# Designing a minibinder against a bacterial HIT domain protein

The target was a bacterial HIT domain-containing protein, and the sequence used may represent a single domain of it.

Target sequence: MDCIFCKIAKKEILKEFIYKDQEMMVFPDINPIAPVHLLIMPKKHIVDFLDLEDNLLFGKLKTVIQKLIKNQKLEDRGYKIIVNGGGAQIINHLHFHLIGPLGKKVSIE

Starting minibinder, 82 residues: GRYRVLLAGYSERSGNYYFPAFDRRDGEYYLIRYDRSEDAFYAYPLAPDEQALSPLDLFRKMGYKVADDPKARELAEKIERQ

Structure prediction before any mutation:
């Protein structure tokens, strides 16, 4: 097991978390593309979104992401939630991106 | 126009341009983002603590560089013509 996110979950690599509990951990992306760019993931090693079979765990992921949207004050400022799968991900440990604020589309001609 | 652009910025990480701007319609400050891949503009209101920063200090906080290239000027003029 040589997954860097698993090592963080097992405290083999020290990390400062925005949020963590027994099942989940959240920390900033090291290459942010917006003022808020957080990675949200289960501590359990799940490779791909297609491998996420635990509906209770997915429900907890949703709840944590919703809390983060509010805590980061993104509700009305535009955000994206992204998961990369099918080999598009660089790290083969399921993680979601919360990115924002992105704004609302405006017409500028 | 509607907007007064305060400064033009660029992010190497996102590849996008950023324009803190004053909106004369509602008297509020916004960050306008030009999304290069979509060729589209997005805007969100600046928070009070963001408005308290000079545009340069805002860019330092957000990790944006001041942009002075022809594209940045073209986009700023386009925004101000609204």

The site lay mostly in the target's loops, taking in the C-terminal stretch from P101 to E109, the segment from N31 to P35, and R77. Binder strand 5 ran alongside the C-terminal stretch, with its F41 and A43 forming backbone hydrogen bonds to target V106 and K104, respectively. Binder helix 3 rested against target I108, and binder E50 formed a salt bridge with target R77.

All structures and outcomes here were computed, so they describe predicted interface quality that no experiment has confirmed. Each mutant was built from and compared with the baseline, the best design up to that point.

## 1. A43->L

The change A43->L, in strand 5, was predicted to be harmful. Leucine kept alanine's backbone hydrogen bond to target K104 and its packing against target V106. The contacts therefore did not explain the setback, and the starting design remained the baseline.

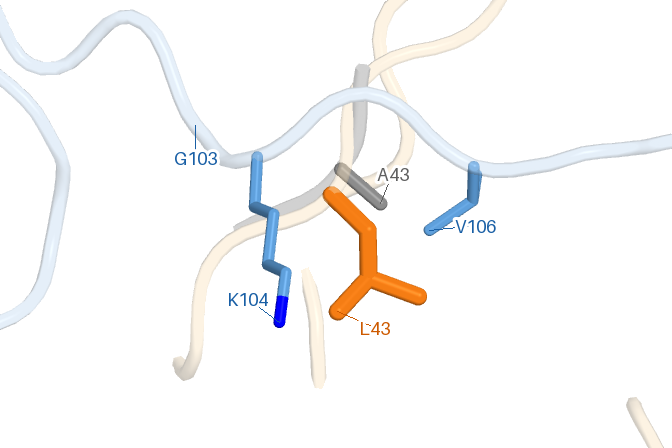
A43->L is shown with the old side chain in gray, the new one in orange, and target G103, K104 and V106 in blue. Throughout, dashed lines are the polar contacts of just the one model drawn; only those that persist from model to model count as bonds in the text.

## 2. Y18->M + F41->V + Y42->Q

Together, Y18->M + F41->V + Y42->Q were predicted to be very harmful. In the baseline, binder Y18 grazed target I33, binder F41 lay against target I108, and binder Y42 covered target G103 to K105. The mutant could not be placed reliably on the target. Losing the broad aromatic surfaces of strand 5 was a plausible cause, though no change was isolated.

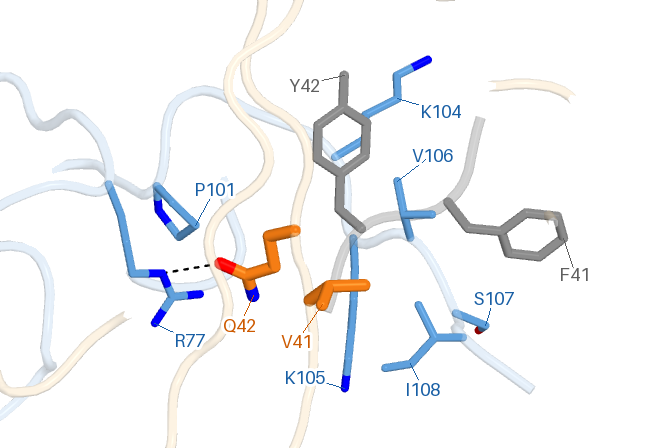
Y42->Q and F41->V are shown with target R77, P101 and K104 to I108.

## 3. P70->E

P70->E was predicted to be harmless, leaving the design about level with the baseline. Neither residue at this helix 3 position made lasting contact with the target, which probably explained the indifference. The change was not kept.

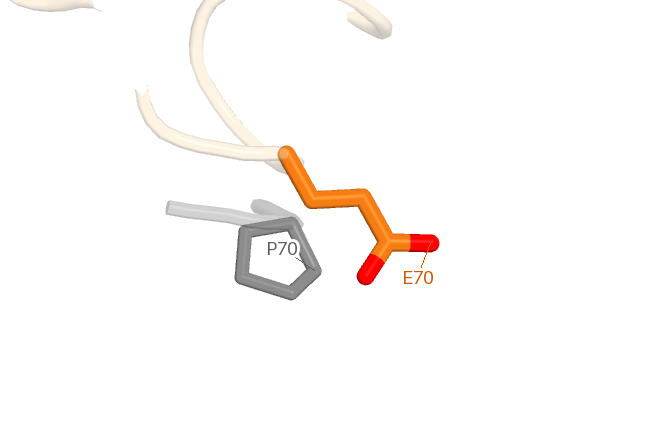
P70->E is shown with no target residue close enough to draw.

## 4. S11->A + R13->N + Y44->R

The prediction for S11->A + R13->N + Y44->R was a harmful effect. Binder position 11 stayed out of contact, while position 13 exchanged its contacts with target N31 and P32 for a hydrogen bond to the P32 backbone. Binder Y44 had touched target R77, P101 and G103, but arginine retained only P101.

The salt bridge from binder E50 to target R77 also disappeared, as did packing between binder I79 and target I108. A new positive charge beside target R77 may have repelled it.

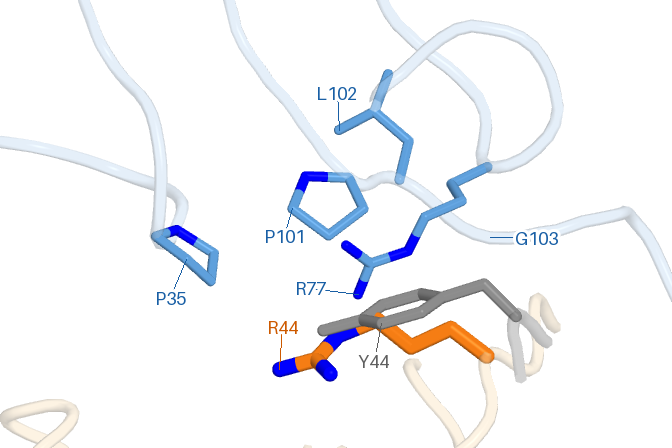
Y44->R is shown among target P35, R77 and P101 to G103.

## 5. R13->E + Y18->P + F41->L

R13->E + Y18->P + F41->L was predicted to be strongly harmful. Binder L41 preserved phenylalanine's contacts, but position 13 lost target N31 and P32, and position 18 no longer grazed target I33. Elsewhere, binder Y64 replaced M62 against target P35 and bonded to the target P101 backbone, while binder E38 gained a salt bridge with target K80.

New contacts thus did not guarantee a better design. Proline lacks a backbone NH and may also have disturbed binder strand 3.

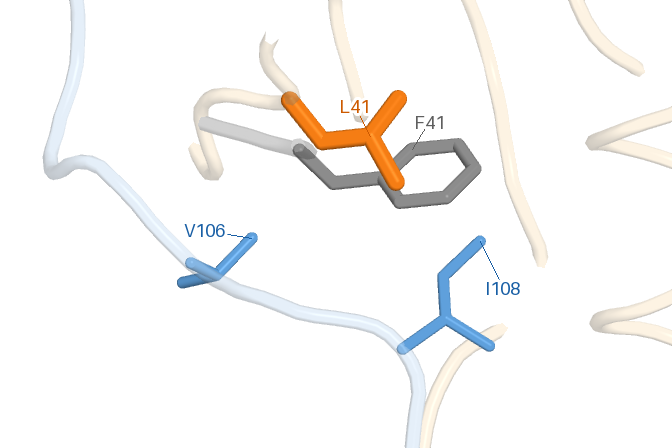
F41->L is shown beside target V106 and I108.

## 6. Y3->I

In strand 1, Y3->I was predicted to be harmless but brought no gain. Tyrosine had only brushed target I108, and isoleucine made no persistent contact. That marginal touch appeared dispensable, and the baseline stood.

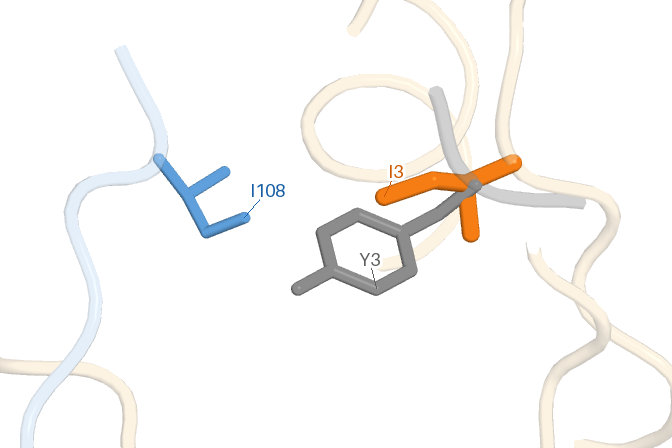
Y3->I is shown near target I108.

## 7. I32->S + E38->Q + Q82->Y

A large harmful effect was predicted for I32->S + E38->Q + Q82->Y. Binder Q82 had rested on target I108 and bonded to the E109 backbone. Binder I32 had skimmed the same isoleucine, and binder E38 had no regular partner. With no trustworthy arrangement for the mutant, the cause stayed uncertain, although a small polar serine could have weakened packing around strand 4.

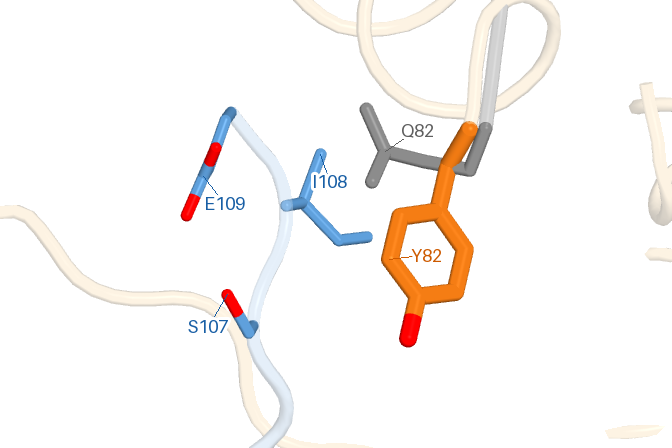
Q82->Y is shown with target S107, I108 and E109, with the mutant laid onto the earlier design's pose.

## 8. F41->L + L46->F + K78->R

F41->L + L46->F + K78->R was predicted to be severely harmful. Binder F41 and K78 had both met target I108, with the lysine also reaching target E109, while binder L46 lightly touched target R77. The mutant gave no dependable complex, so its contacts could not explain the result. Even chemically similar replacements were costly in this combination.

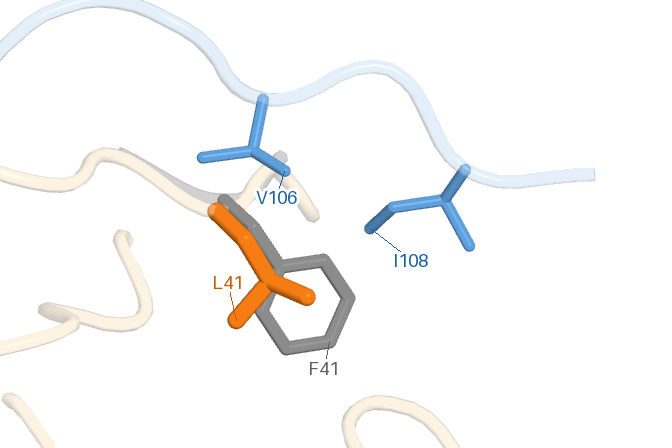
F41->L is shown with target V106 and I108.

## 9. A43->L + Y44->I + M62->Y

A43->L + Y44->I + M62->Y was predicted to be helpful, and this mutant became the baseline. Binder L43 kept alanine's contacts. Binder I44 gave up target R77 but added L102 to its packing on P101 and G103, a stretch suited to a nonpolar side chain.

In helix 2, binder Y62 retained target P35 and added a hydrogen bond to target R77, against which binder P45 now packed. Tyrosine offers both a ring and a hydroxyl, but the gain could be credited only to the combination.

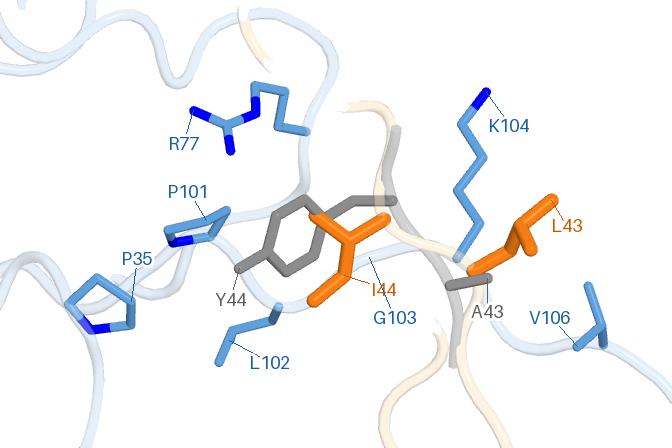
Y44->I and A43->L are shown with target P35, R77, P101 to K104 and V106.

## 10. F41->L + L43->A + A47->L

Against the new baseline, F41->L + L43->A + A47->L was predicted to be harmless, with no net benefit. Binder L41 picked up packing on target V106 as A43 lost it, and binder L47 reached target K73 and R77. Binder R13 gained packing on target P32 but lost its bond to N31, while binder K78 and I79 released target E109 and I108, respectively. Gains and losses may have cancelled, and the mutant was set aside.

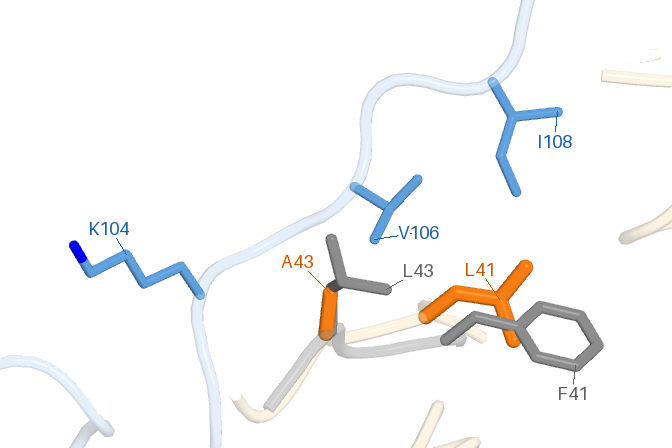
F41->L and L43->A are shown beside target K104, V106 and I108.

## 11. R33->Y + L43->A + I44->V

The set R33->Y + L43->A + I44->V was predicted to be harmful. Binder Y33 preserved arginine's packing and hydrogen bond with target L102, and position 43 kept its contacts. The shorter binder V44 traded target L102 for R77.

Despite gains elsewhere, including binder Y3 on target I108, binder Y42 lost target G103 and binder I79 lost target I108. A looser fit along the target's C-terminal stretch was one possible explanation.

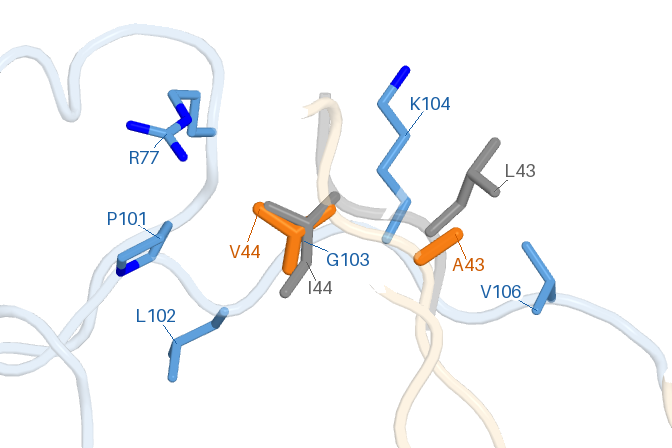
I44->V and L43->A are shown with target R77, P101 to K104 and V106.

## 12. Y62->L

Y62->L made little difference and was predicted to be harmless. Leucine still lay against target P35 but could not hydrogen bond to target R77. This suggested that the bond contributed little and that nonpolar packing sufficed here. Tyrosine stayed in the baseline.

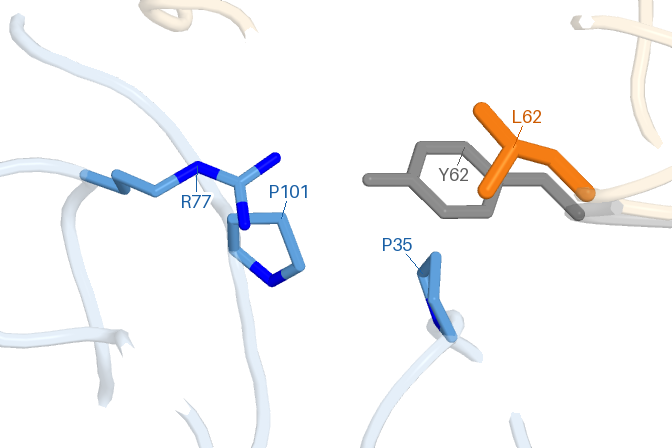
Y62->L is shown near target P35, R77 and P101.

## 13. Y42->E

On its own, Y42->E was predicted to be very harmful. Glutamate still touched target K104 and K105 but lost G103, and binder I44 and I79 came away from target L102 and I108, respectively. New contacts, including a salt bridge from binder E38 to target K105, did not compensate.

An acid might seem a natural partner for these lysines. The result suggested instead that the position benefited from a side chain able to lie along their aliphatic stems and reach the glycine.

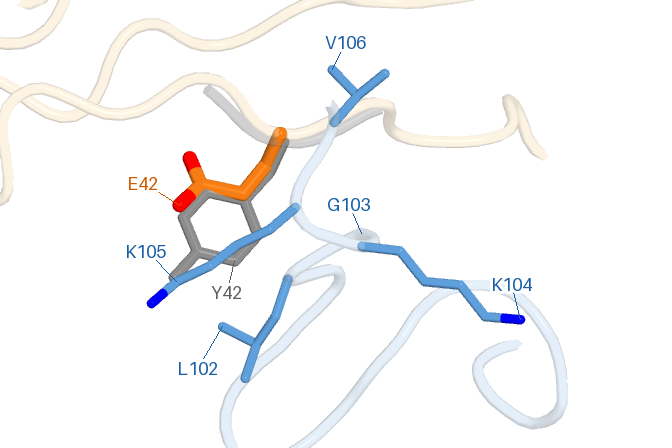
Y42->E is shown alongside target L102 to V106.

## 14. R33->Q + A40->R + L43->D

R33->Q + A40->R + L43->D was predicted to do great harm. Binder R33 had held target L102, binder A40 had grazed target K105, and binder L43 had paired with target K104 while resting on V106. No reliable placement emerged for the mutant. Aspartate suits neither a strand nor a valine neighbor, and arginine may have repelled target K105, but both explanations remained inferences.

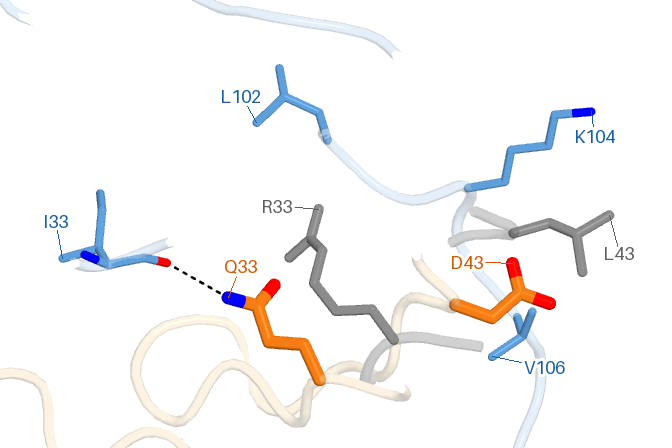
L43->D and R33->Q are shown with target I33, L102, K104 and V106.

## 15. R13->S + R33->H + Q82->M

For R13->S + R33->H + Q82->M, the predicted effect was highly harmful. Binder position 13 shifted from target N31 to P32. Binder H33 lost the hydrogen bond to target L102 and scarcely reached it, while binder M82 left target I108 and only brushed S107.

Binder A40 gained target K105, but binder Y42 lost target G103 and binder K78 lost target I108 and E109. The damage probably reflected this widespread loosening along the C-terminal stretch.

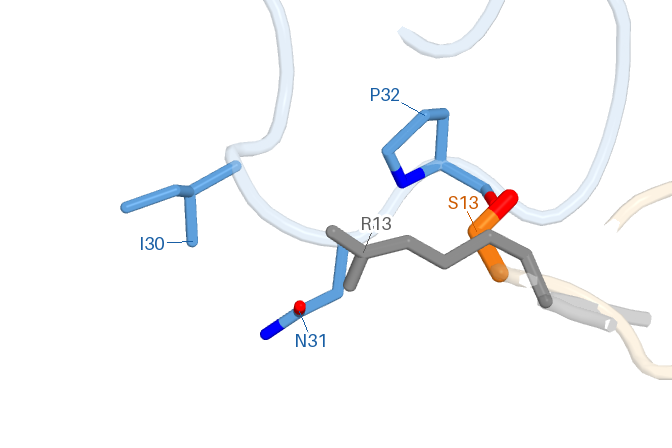
R13->S is shown beside target I30, N31 and P32.

## 16. L43->A

The reversion L43->A was predicted to be harmless, and with no advantage it was not adopted. Alanine kept the backbone bond to target K104 but lost packing on V106. Since leucine had been harmful in mutant 1, the effect of size here seemed to depend on the surrounding binder residues.

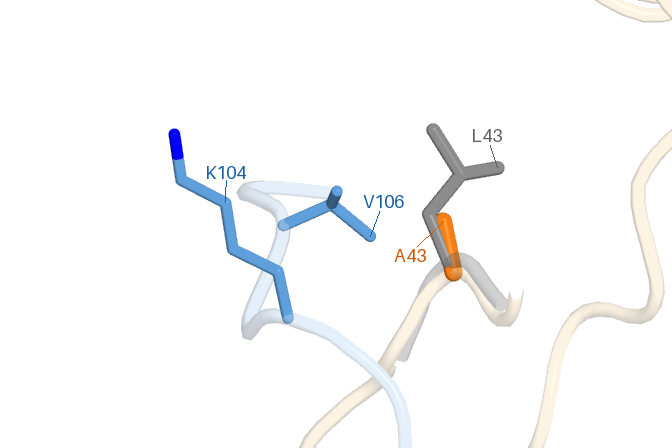
L43->A is shown with target K104 and V106.

## 17. A47->L

A47->L was predicted to be helpful and was carried into the baseline. Alanine in this binder loop had hardly reached target R77, whereas leucine lay against both K73 and R77. Lysine and arginine have hydrocarbon stems, which probably offered leucine a useful surface. The same change appeared in mutant 10, where its companions may have masked the benefit.

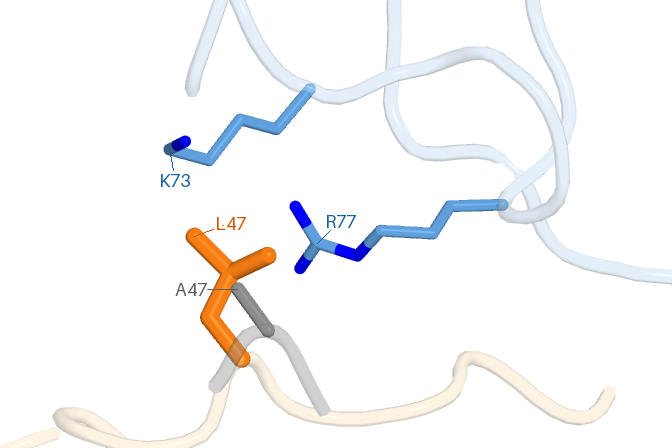
A47->L is shown next to target K73 and R77.

## 18. F41->W + Y42->K + Y62->M

In combination, F41->W + Y42->K + Y62->M were predicted to be harmful. Binder W41 added packing on target V106 and a hydrogen bond to the I108 backbone, while binder K42 and M62 kept their predecessors' packing partners. However, binder S14 lost target I33 and binder I79 lost target I108. Tryptophan may have crowded helix 3, or the new lysine may have been repelled by target K104 and K105.

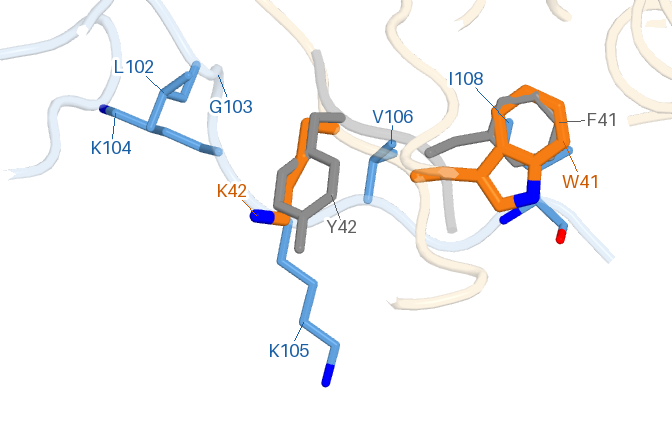
Y42->K and F41->W are shown with target L102 to V106 and I108.

## 19. R13->N + E28->K + Y64->V

A helpful effect was predicted for R13->N + E28->K + Y64->V, and all three changes were kept. Binder N13 replaced a hydrogen bond to target N31 with one to the P32 backbone and packed against target I33. Binder position 28 remained out of contact, and position 64 lost its faint touch on target P35. Binder I32 gained target I108, and binder Y62 gained target P101.

A short amide may have fitted this target loop well. Still, asparagine also appeared in the harmful mutant 4, and its own contribution was never isolated.

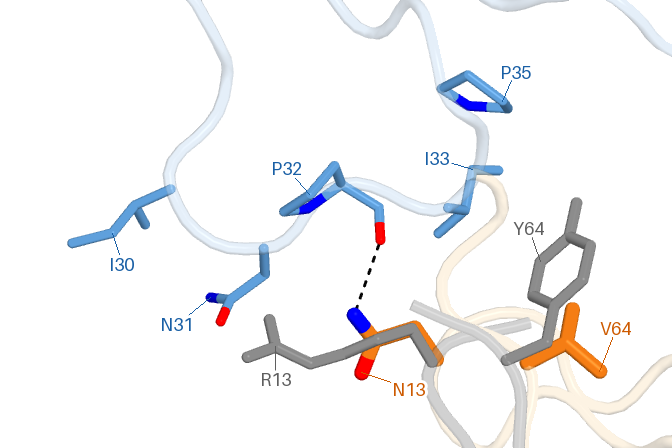
R13->N and Y64->V are shown with target I30 to I33 and P35.

## The final design and what the target favored

Mutant 19 was the best design overall, predicted to be far better than the start and to form a confidently modelled interface. It carried R13->N + E28->K + A43->L + Y44->I + A47->L + M62->Y + Y64->V.

Final sequence: GRYRVLLAGYSENSGNYYFPAFDRRDGKYYLIRYDRSEDAFYLIPLLPDEQALSPLDLFRKYGVKVADDPKARELAEKIERQ

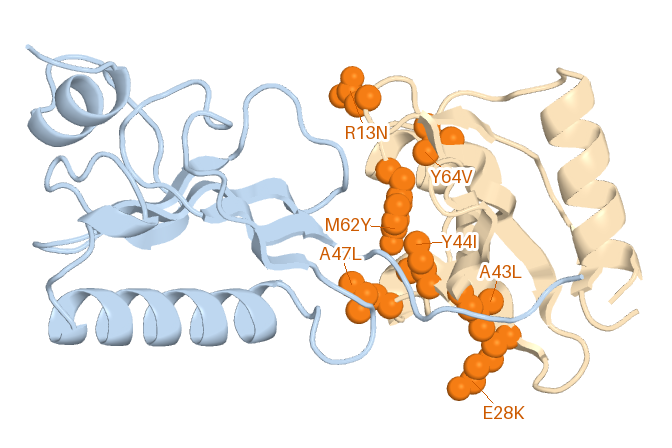
The final complex is shown with the target in pale blue, the binder in pale orange, and side chains that differ from the start as orange spheres.

The predictions favored a binder strand paired with the target's C-terminal stretch through the backbones of binder positions 41 and 43. Along that strand, the best design had phenylalanine at 41 against target I108, tyrosine at 42 across target G103 to K105, and isoleucine at 44 against target P101 to G103. Alanine or leucine could serve at 43, depending on context. Binder R33 supported this arrangement by reaching the target L102 backbone, while binder I32, K78, I79 and Q82 surrounded target I108.

Around target R77, the predictions favored leucine at binder position 47, the only change shown to help alone, alongside binder P45 and the acidic E50. Tyrosine or leucine at binder position 62 could cover target P35, and asparagine at 13 was compatible with the nearby target loop.

The clearest thing to avoid was glutamate at binder position 42. Combined changes also argued, less directly, against aspartate at 43, arginine at 44, proline in strand 3, and stripping the aromatic rings from 41 and 42 together. Extra hydrogen bonds or salt bridges did not improve the predicted interface when packing along the target's C-terminal stretch was lost in exchange.